# Tuning a nanobody against a Rap1a domain protein

The target is a Rap1a immunity protein domain-containing protein from an unclassified Brevundimonas.

Target sequence: MSLIAAFAAGLALSASPSPQTDALSDLKPADRADLQCMTLLTAMVGAEQNETTRLTLTSGITYYLGRLQGRTPDVKWVDRLMAYARTEPTAALEANRTRCAGEMQEMGRVMTAAASGG

Starting nanobody, numbered sequentially: QVQLQESGGGLVQAGGSLRLSCAASGNTSGIFLMGWYRQAPGKEREFVAGITSLGTSYADSVKGRFTISRDNAKNTVYLQMNSLKPEDTAVYYCAAKHIGEEGDYWGQGTQVTVSS

Backbone model:
Amino acid sequence: MSLIAAFAAGLALSASPSPQTDALSDLKPADRADLQCMTLLTAMVGAEQNETTRLTLTSGITYYLGRLQGRTPDVKWVDRLMAYARTEPTAALEANRTRCAGEMQEMGRVMTAAASGG
Amino acid sequence: QVQLQESGGGLVQAGGSLRLSCAASGNTSGIFLMGWYRQAPGKEREFVAGITSLGTSYADSVKGRFTISRDNAKNTVYLQMNSLKPEDTAVYYCAAKHIGEEGDYWGQGTQVTVSS
């Protein structure tokens, strides 16, 4: 059974709309991506006991909030995050982990390079 | 696995107050969102209040009257309900999301009845 055959059969059978990703369809792609990371980091800090790690996660939350408020200031982003977190399956939040981690690692390199290179 | 147990429901006259509790047990360290929903007979379950490490959120119908809070040491979330109205009559459910596990956790519900 090929993956293509399974995909085609799935398309023929469903009348129900695909849920979760449609919850963010009103957002610009950059805002959607940043909200996803801010939400994941909020969930991660809620589960984290290590104070240094909590500080790092909180710094990441502030970073994404700053990007969102700077780009799209008319949205109440904390309220939007709370609504999104309520409706999003946990697996969908986790799916963003690698991208969000890479973005945070890049910001860390930018900050370290400025401190070192002066 | 997470288990949620609600308590504090009951019968109260309009204008009165109740405080609901939701105690979480089991694998609680990954819980990142807890909240309250309610369902009146013949209606869909609706969001009431939620809490994360970033803040709280409320349905418009309860803002200014209800307050959600959390005691992290007890893994317990509270809903203080003031100025209760007959339309607040419903079964109130506690819900939680866990970052490491698929699906939401729900309690069995506690009845709140507000008489006029």

All structures and binding effects here are computed estimates that still need experimental confirmation.

## CDR1 and its neighboring loops

Problem: The nanobody's F32 rests on target A43 and L93, its L33 on A85 and R86, and its T52 on M82. Does F32L+L33F+T52S retain less predicted affinity than the start, our working design?

Solution: Yes, far less. No reliable bound structure emerges, so the loss cannot be traced to one mutation.

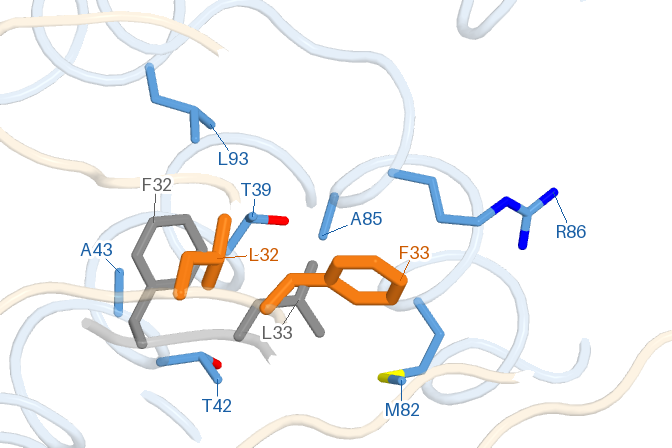
F32L and L33F near target A43, A85, R86 and L93, with old side chains gray, new ones orange and target residues blue. Dashes in these pictures mark polar contacts in a single prediction; some don't hold up in repeat predictions, and the text doesn't count them.

Problem: Would L33E alone, replacing the leucine against target A85 and R86, help or hurt the modelled interaction?

Solution: Hurt, badly, leaving no convincing pose. Glutamate might seem a natural partner for arginine, but this spot probably needs nonpolar packing more than an opposite charge.

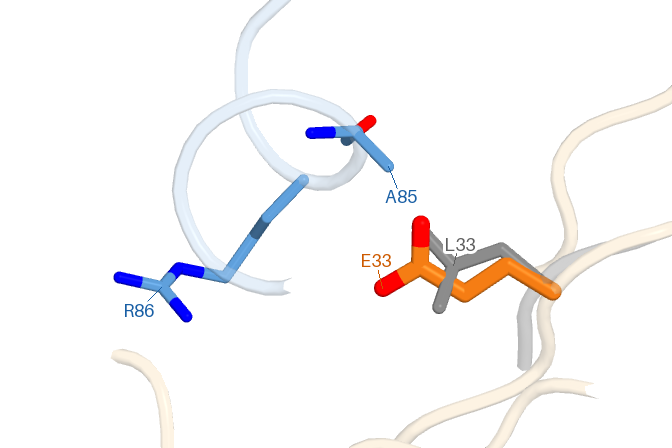
L33E beside target A85 and R86.

Problem: Binder I99 lies on target A43 and M44, while F32 and T52 meet target A43, L93 and M82. Does F32V+T52Y+I99W weaken predicted binding?

Solution: Yes, severely. The nanobody's placement becomes uncertain, so contacts cannot tell us why.

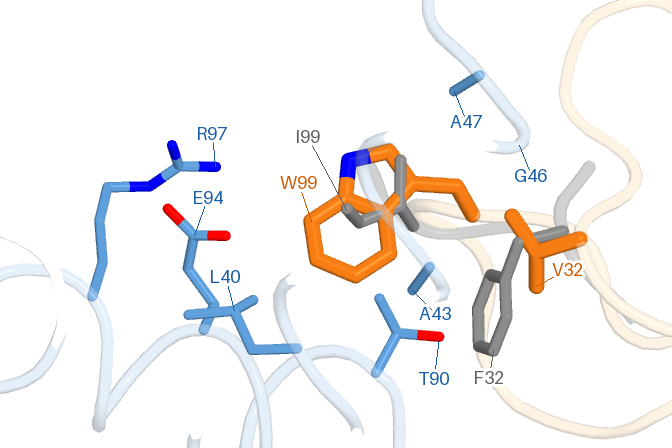
I99W and F32V near target L40, A43, T90 and E94.

Problem: G30W+T52G+I99H changes a glycine grazing target A47, the threonine on M82 and the isoleucine on A43 and M44. If built, would it outbind the working design?

Solution: Probably not; it is predicted to fall far short. W30 and H99 both reach target A47, and H99 keeps isoleucine's partners, but G52 nearly lets go of M82. That lost packing may outweigh the additions.

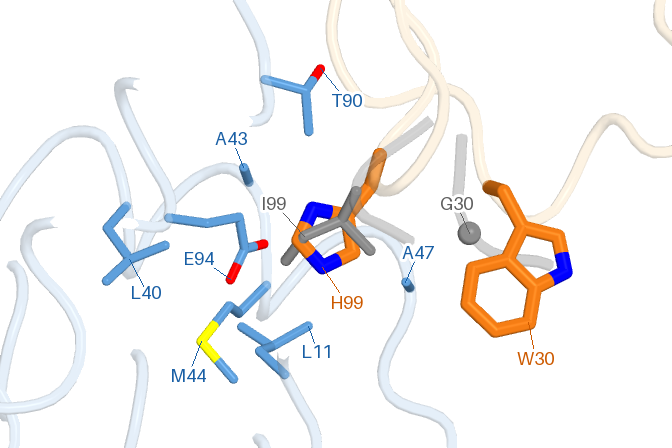
I99H and G30W near target A43, M44 and A47.

## Around CDR2 and target M82

Problem: Binder I51 only brushes target M82, as S53 does T42, V45 and G46, and E101 does T90. Is I51L+S53Q+E101I neutral for predicted binding?

Solution: Yes, roughly, so it is not kept. Q53 settles against target V45 and G46, and binder S57 hydrogen-bonds to D79, but binder K97 loses its bond to the E88 backbone. Gains and losses may cancel.

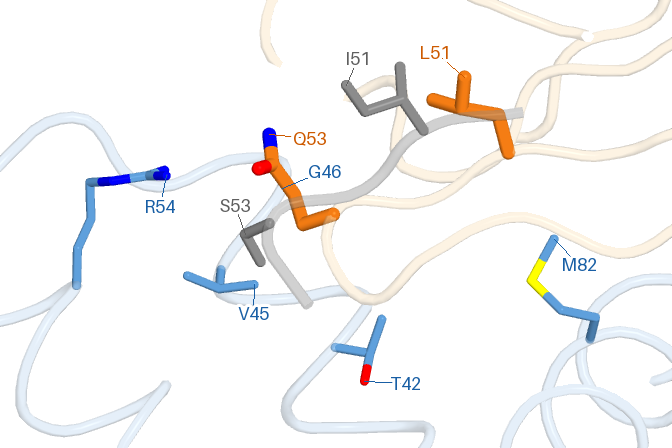
S53Q and I51L near target V45, G46 and M82.

Problem: Binder L33 contacts target A85 and R86, while I51 and G55 skim target M82. Does L33I+I51Y+G55I retain less affinity than the working design?

Solution: No, predicted affinity is about the same, and the working design stays. I33 keeps both partners, suggesting another aliphatic residue fits, and Y51 remains peripheral. I55 takes over target V78 and L81 from binder L54, apparently an even trade.

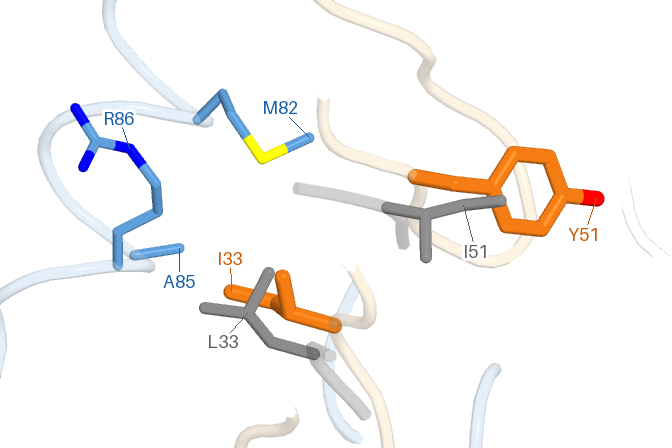
L33I and I51Y near target M82, A85 and R86.

Problem: F32M+S53Y+E102L replaces the ring on target A43 and L93, the serine near V45 and a glutamate hydrogen-bonded to the A91 backbone. Would it help or hurt?

Solution: It hurts predicted binding greatly and yields no trustworthy pose. Losing the ring or the hydrogen bond could contribute.

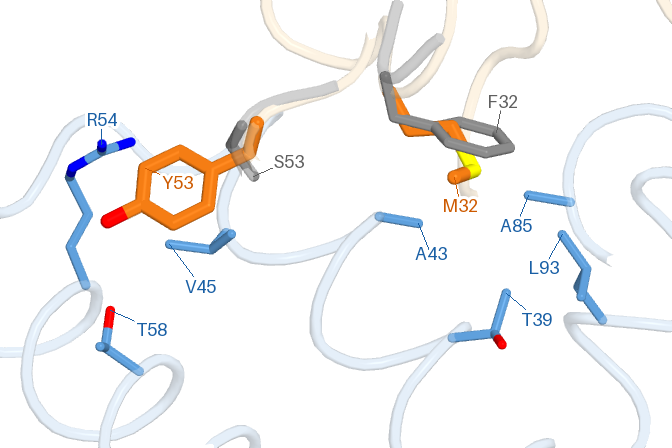
F32M and S53Y near target A43, V45 and L93.

Problem: Binder L54 sits against target T42, V78 and L81. Does L54V weaken binding?

Solution: No, it strengthens predicted binding and enters the working design. Valine keeps target T42 and L81 and exchanges V78 for I61. The shorter, branched side chain likely fits this largely nonpolar patch more comfortably.

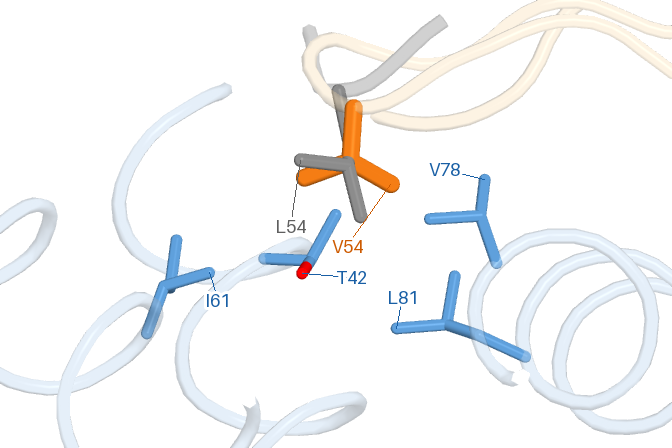
L54V among target T42, I61, V78 and L81.

Problem: Binder F32 touches target A43 and L93, G55 grazes V78 and M82, and G100 has no steady partner. Assuming F32Y+G55K+G100F were built, would it beat the working design?

Solution: Probably not; computed binding is much worse, with no dependable pose. A hydroxyl or a charge may be unwelcome beside these nonpolar surfaces.

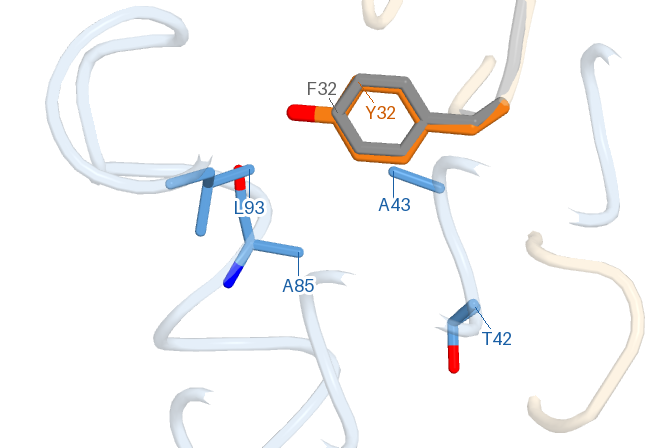
F32Y laid onto the earlier design's pose, near target T42, A43, A85 and L93.

Problem: Binder G50 and G55 hardly reach target M82, while I99 leans on target A43 and M44. Is G50A+G55Y+I99V neutral for binding?

Solution: Yes, it is predicted to be about neutral and is set aside. A50 meets target R86, and Y55 spreads across M38, I61, V78, L81 and M82. However, the smaller V99 loses its packing and binder V54 leaves target T42 and I61, plausibly offsetting the gains.

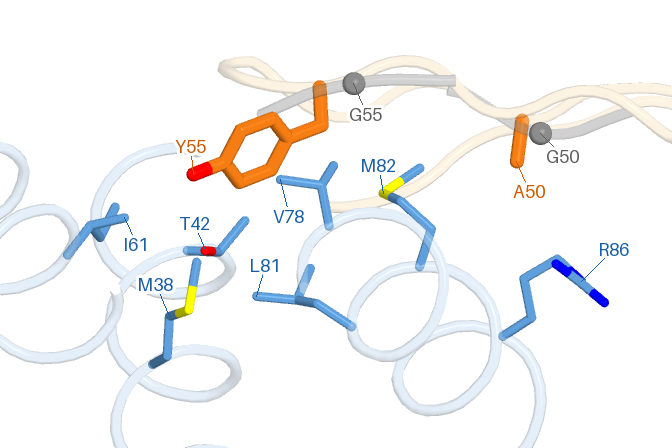
G55Y and G50A near target I61, V78, L81, M82 and R86.

Problem: Binder F32 covers target A43 and L93, T52 meets M82, and E102 contacts T90 and A91. Does F32T+T52I+E102Y retain less predicted affinity?

Solution: Yes, much less, and the nanobody shifts. I52 adds target T42 and L81, but T32 trades L93 for G46, and Y102 finds no lasting partner. The loops may no longer be able to seat well together.

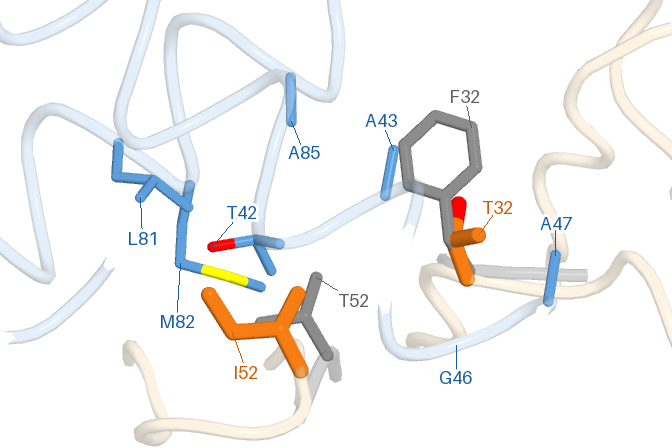
F32T and T52I near target T42, A43, G46, L81 and M82.

Problem: G55Y+S57P+E102K alters the glycine near target V78, a serine against M82 and the glutamate bonded to A91. Would it help or hurt the modelled interaction?

Solution: Hurt, heavily, with no clear pose. Y55 was tolerated earlier, so suspicion falls on proline constraining CDR2 or on the charge reversal in CDR3.

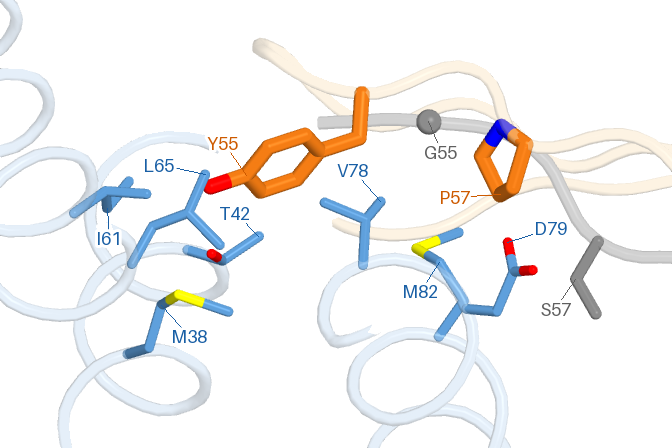
G55Y and S57P near target I61, V78, D79 and M82.

## CDR3 and the surrounding contacts

Problem: Binder G30 and H98 lightly touch target A47 and T90, respectively, and I99 rests on target A43 and M44. Does G30R+H98G+I99W weaken binding?

Solution: No, predicted binding improves, and all three mutations join the working design. R30 and G98 stay marginal, while W99 spans target L40, A43, M44, A47, T90, L93 and E94. Its broad ring bridges two helices and may outweigh binder E102's lost hydrogen bond, though no mutant isolates its effect. The earlier failure containing I99W may therefore reflect its companions.

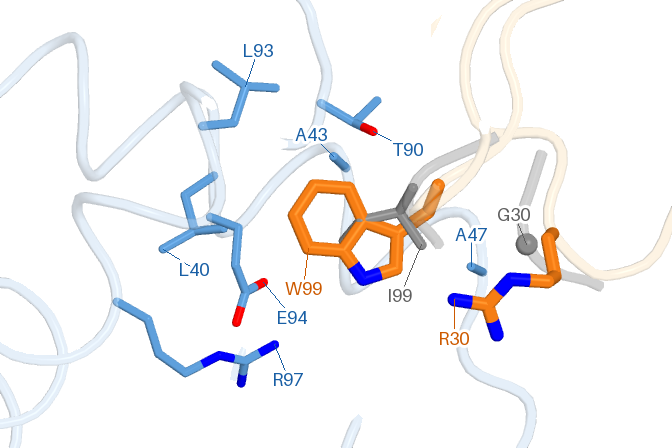
I99W and G30R near target L40, A43, A47, T90, L93 and E94.

Problem: Binder S29 skims target G46, A47 and Q49, and S53 skims T42 and V45. Binder S57 hydrogen-bonds to target D79 and touches M82. If S29G+S53N+S57K were built, would it outbind the working design?

Solution: Probably not; it is expected to trail by a wide margin. G29 remains peripheral and N53 meets target V45. K57 still touches D79 and M82 but loses the hydrogen bond, and binder K63 loses its salt bridge to D79. Lysine's bulk may disrupt this polar cluster despite its complementary charge.

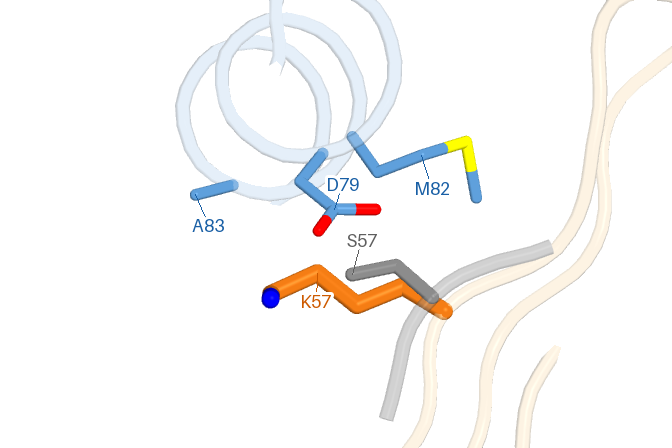
S57K beside target D79, M82 and A83.

Problem: Binder G50 makes only glancing contact with target M82. Is G50R neutral for predicted binding?

Solution: No, it is strongly detrimental. Arginine presses against target M82 and R86, and binder F47 loses its contact with R86. Since alanine was tolerated here, crowding and repulsion between the two arginines are likely causes.

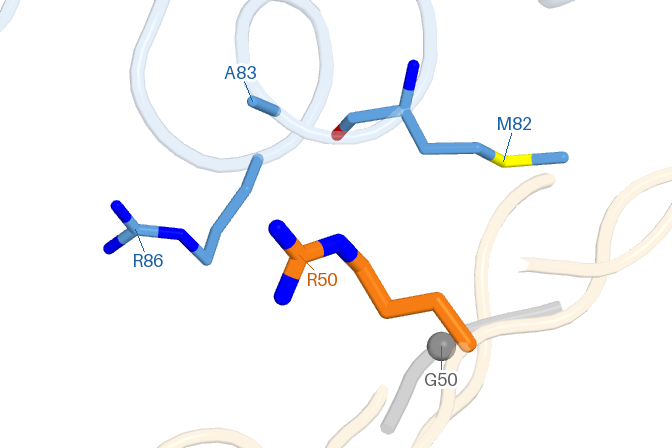
G50R beside target M82, A83 and R86.

Problem: Binder S29 lies at the rim, brushing target G46, A47 and Q49. Does S29D retain less affinity than the working design?

Solution: No, computed affinity is about the same, and the mutant is not adopted. D29 hydrogen-bonds to target Q49 through backbone, which apparently adds little at this edge.

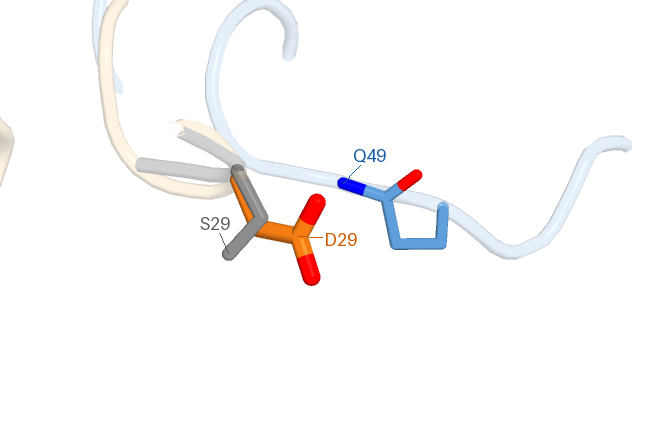
S29D beside target Q49.

Problem: Binder L33 contacts target M82, A85 and R86, and S57 bonds to D79. Binder K97 lies along target R86 and T90 and bonds to the E88 backbone. Would L33T+S57Y+K97R help or hurt?

Solution: It hurts predicted binding sharply, and no credible pose remains. All three mutations disturb the same stretch of the interface, so any could be responsible.

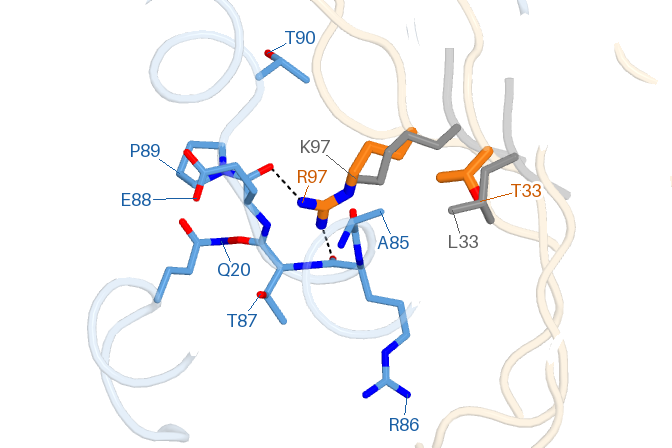
K97R and L33T near target A85, R86, E88 and T90.

Problem: Binder S29 grazes the rim near target Q49, G55 scarcely reaches V78 and M82, and G100 makes a backbone hydrogen bond to T90. Does S29D+G55F+G100K weaken binding?

Solution: No, it strengthens modelled binding, and all three mutations are kept. D29 stays peripheral, while K100 preserves the backbone bond but approaches the like-charged target R97. F55 covers target T42, I61, V78, L81 and M82, taking over some contacts from binder V54, and binder K97 gains bonds to the A85 and R86 backbones. Burying the ring plausibly helps, although it was never tested alone and similar packing by Y55 came in a neutral mutant.

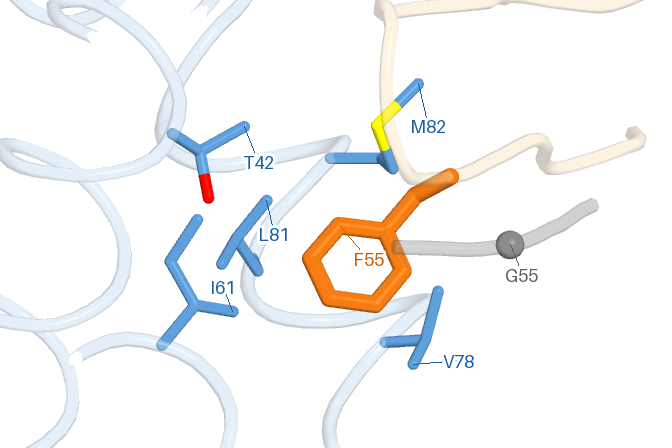
G55F against target T42, I61, V78, L81 and M82.

## The whole interface

The best design carries S29D+G30R+L54V+G55F+H98G+I99W+G100K. It is predicted to bind far better than the start, with a confidently modelled interface.

Final sequence: QVQLQESGGGLVQAGGSLRLSCAASGNTDRIFLMGWYRQAPGKEREFVAGITSVFTSYADSVKGRFTISRDNAKNTVYLQMNSLKPEDTAVYYCAAKGWKEEGDYWGQGTQVTVSS

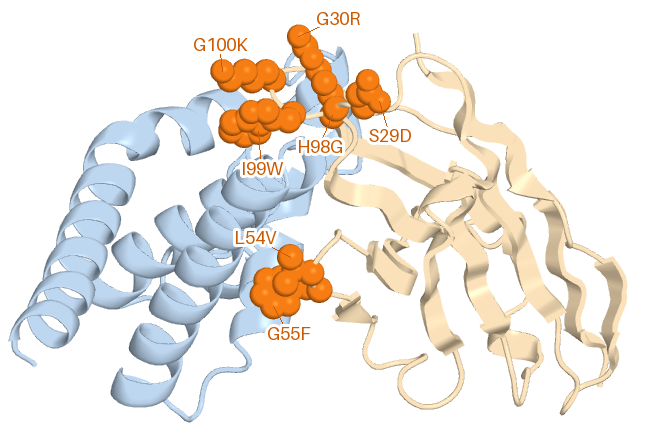
The final complex, with the target pale blue, the binder pale orange and side chains that differ from the start as orange spheres.

The predictions favor aromatic rings on two target patches: binder W99 between the helices bearing A43 and L93, and binder F55 across T42, I61, V78, L81 and M82. Both arrived with other mutations. Valine at binder position 54 is the only improvement shown in isolation.

They also favor leucine or isoleucine at binder position 33, against target A85 and R86, and keeping binder F32, T52 and S57. Every mutant changing those last three fared much worse, though always with other mutations present. Polar support comes from binder K97 bonding to the target backbone and binder K63 pairing with target D79.

The clearest things to avoid are glutamate at binder position 33 and arginine at 50. Both sit beside target R86, where the predictions prefer nonpolar packing at 33 and a very small residue at 50.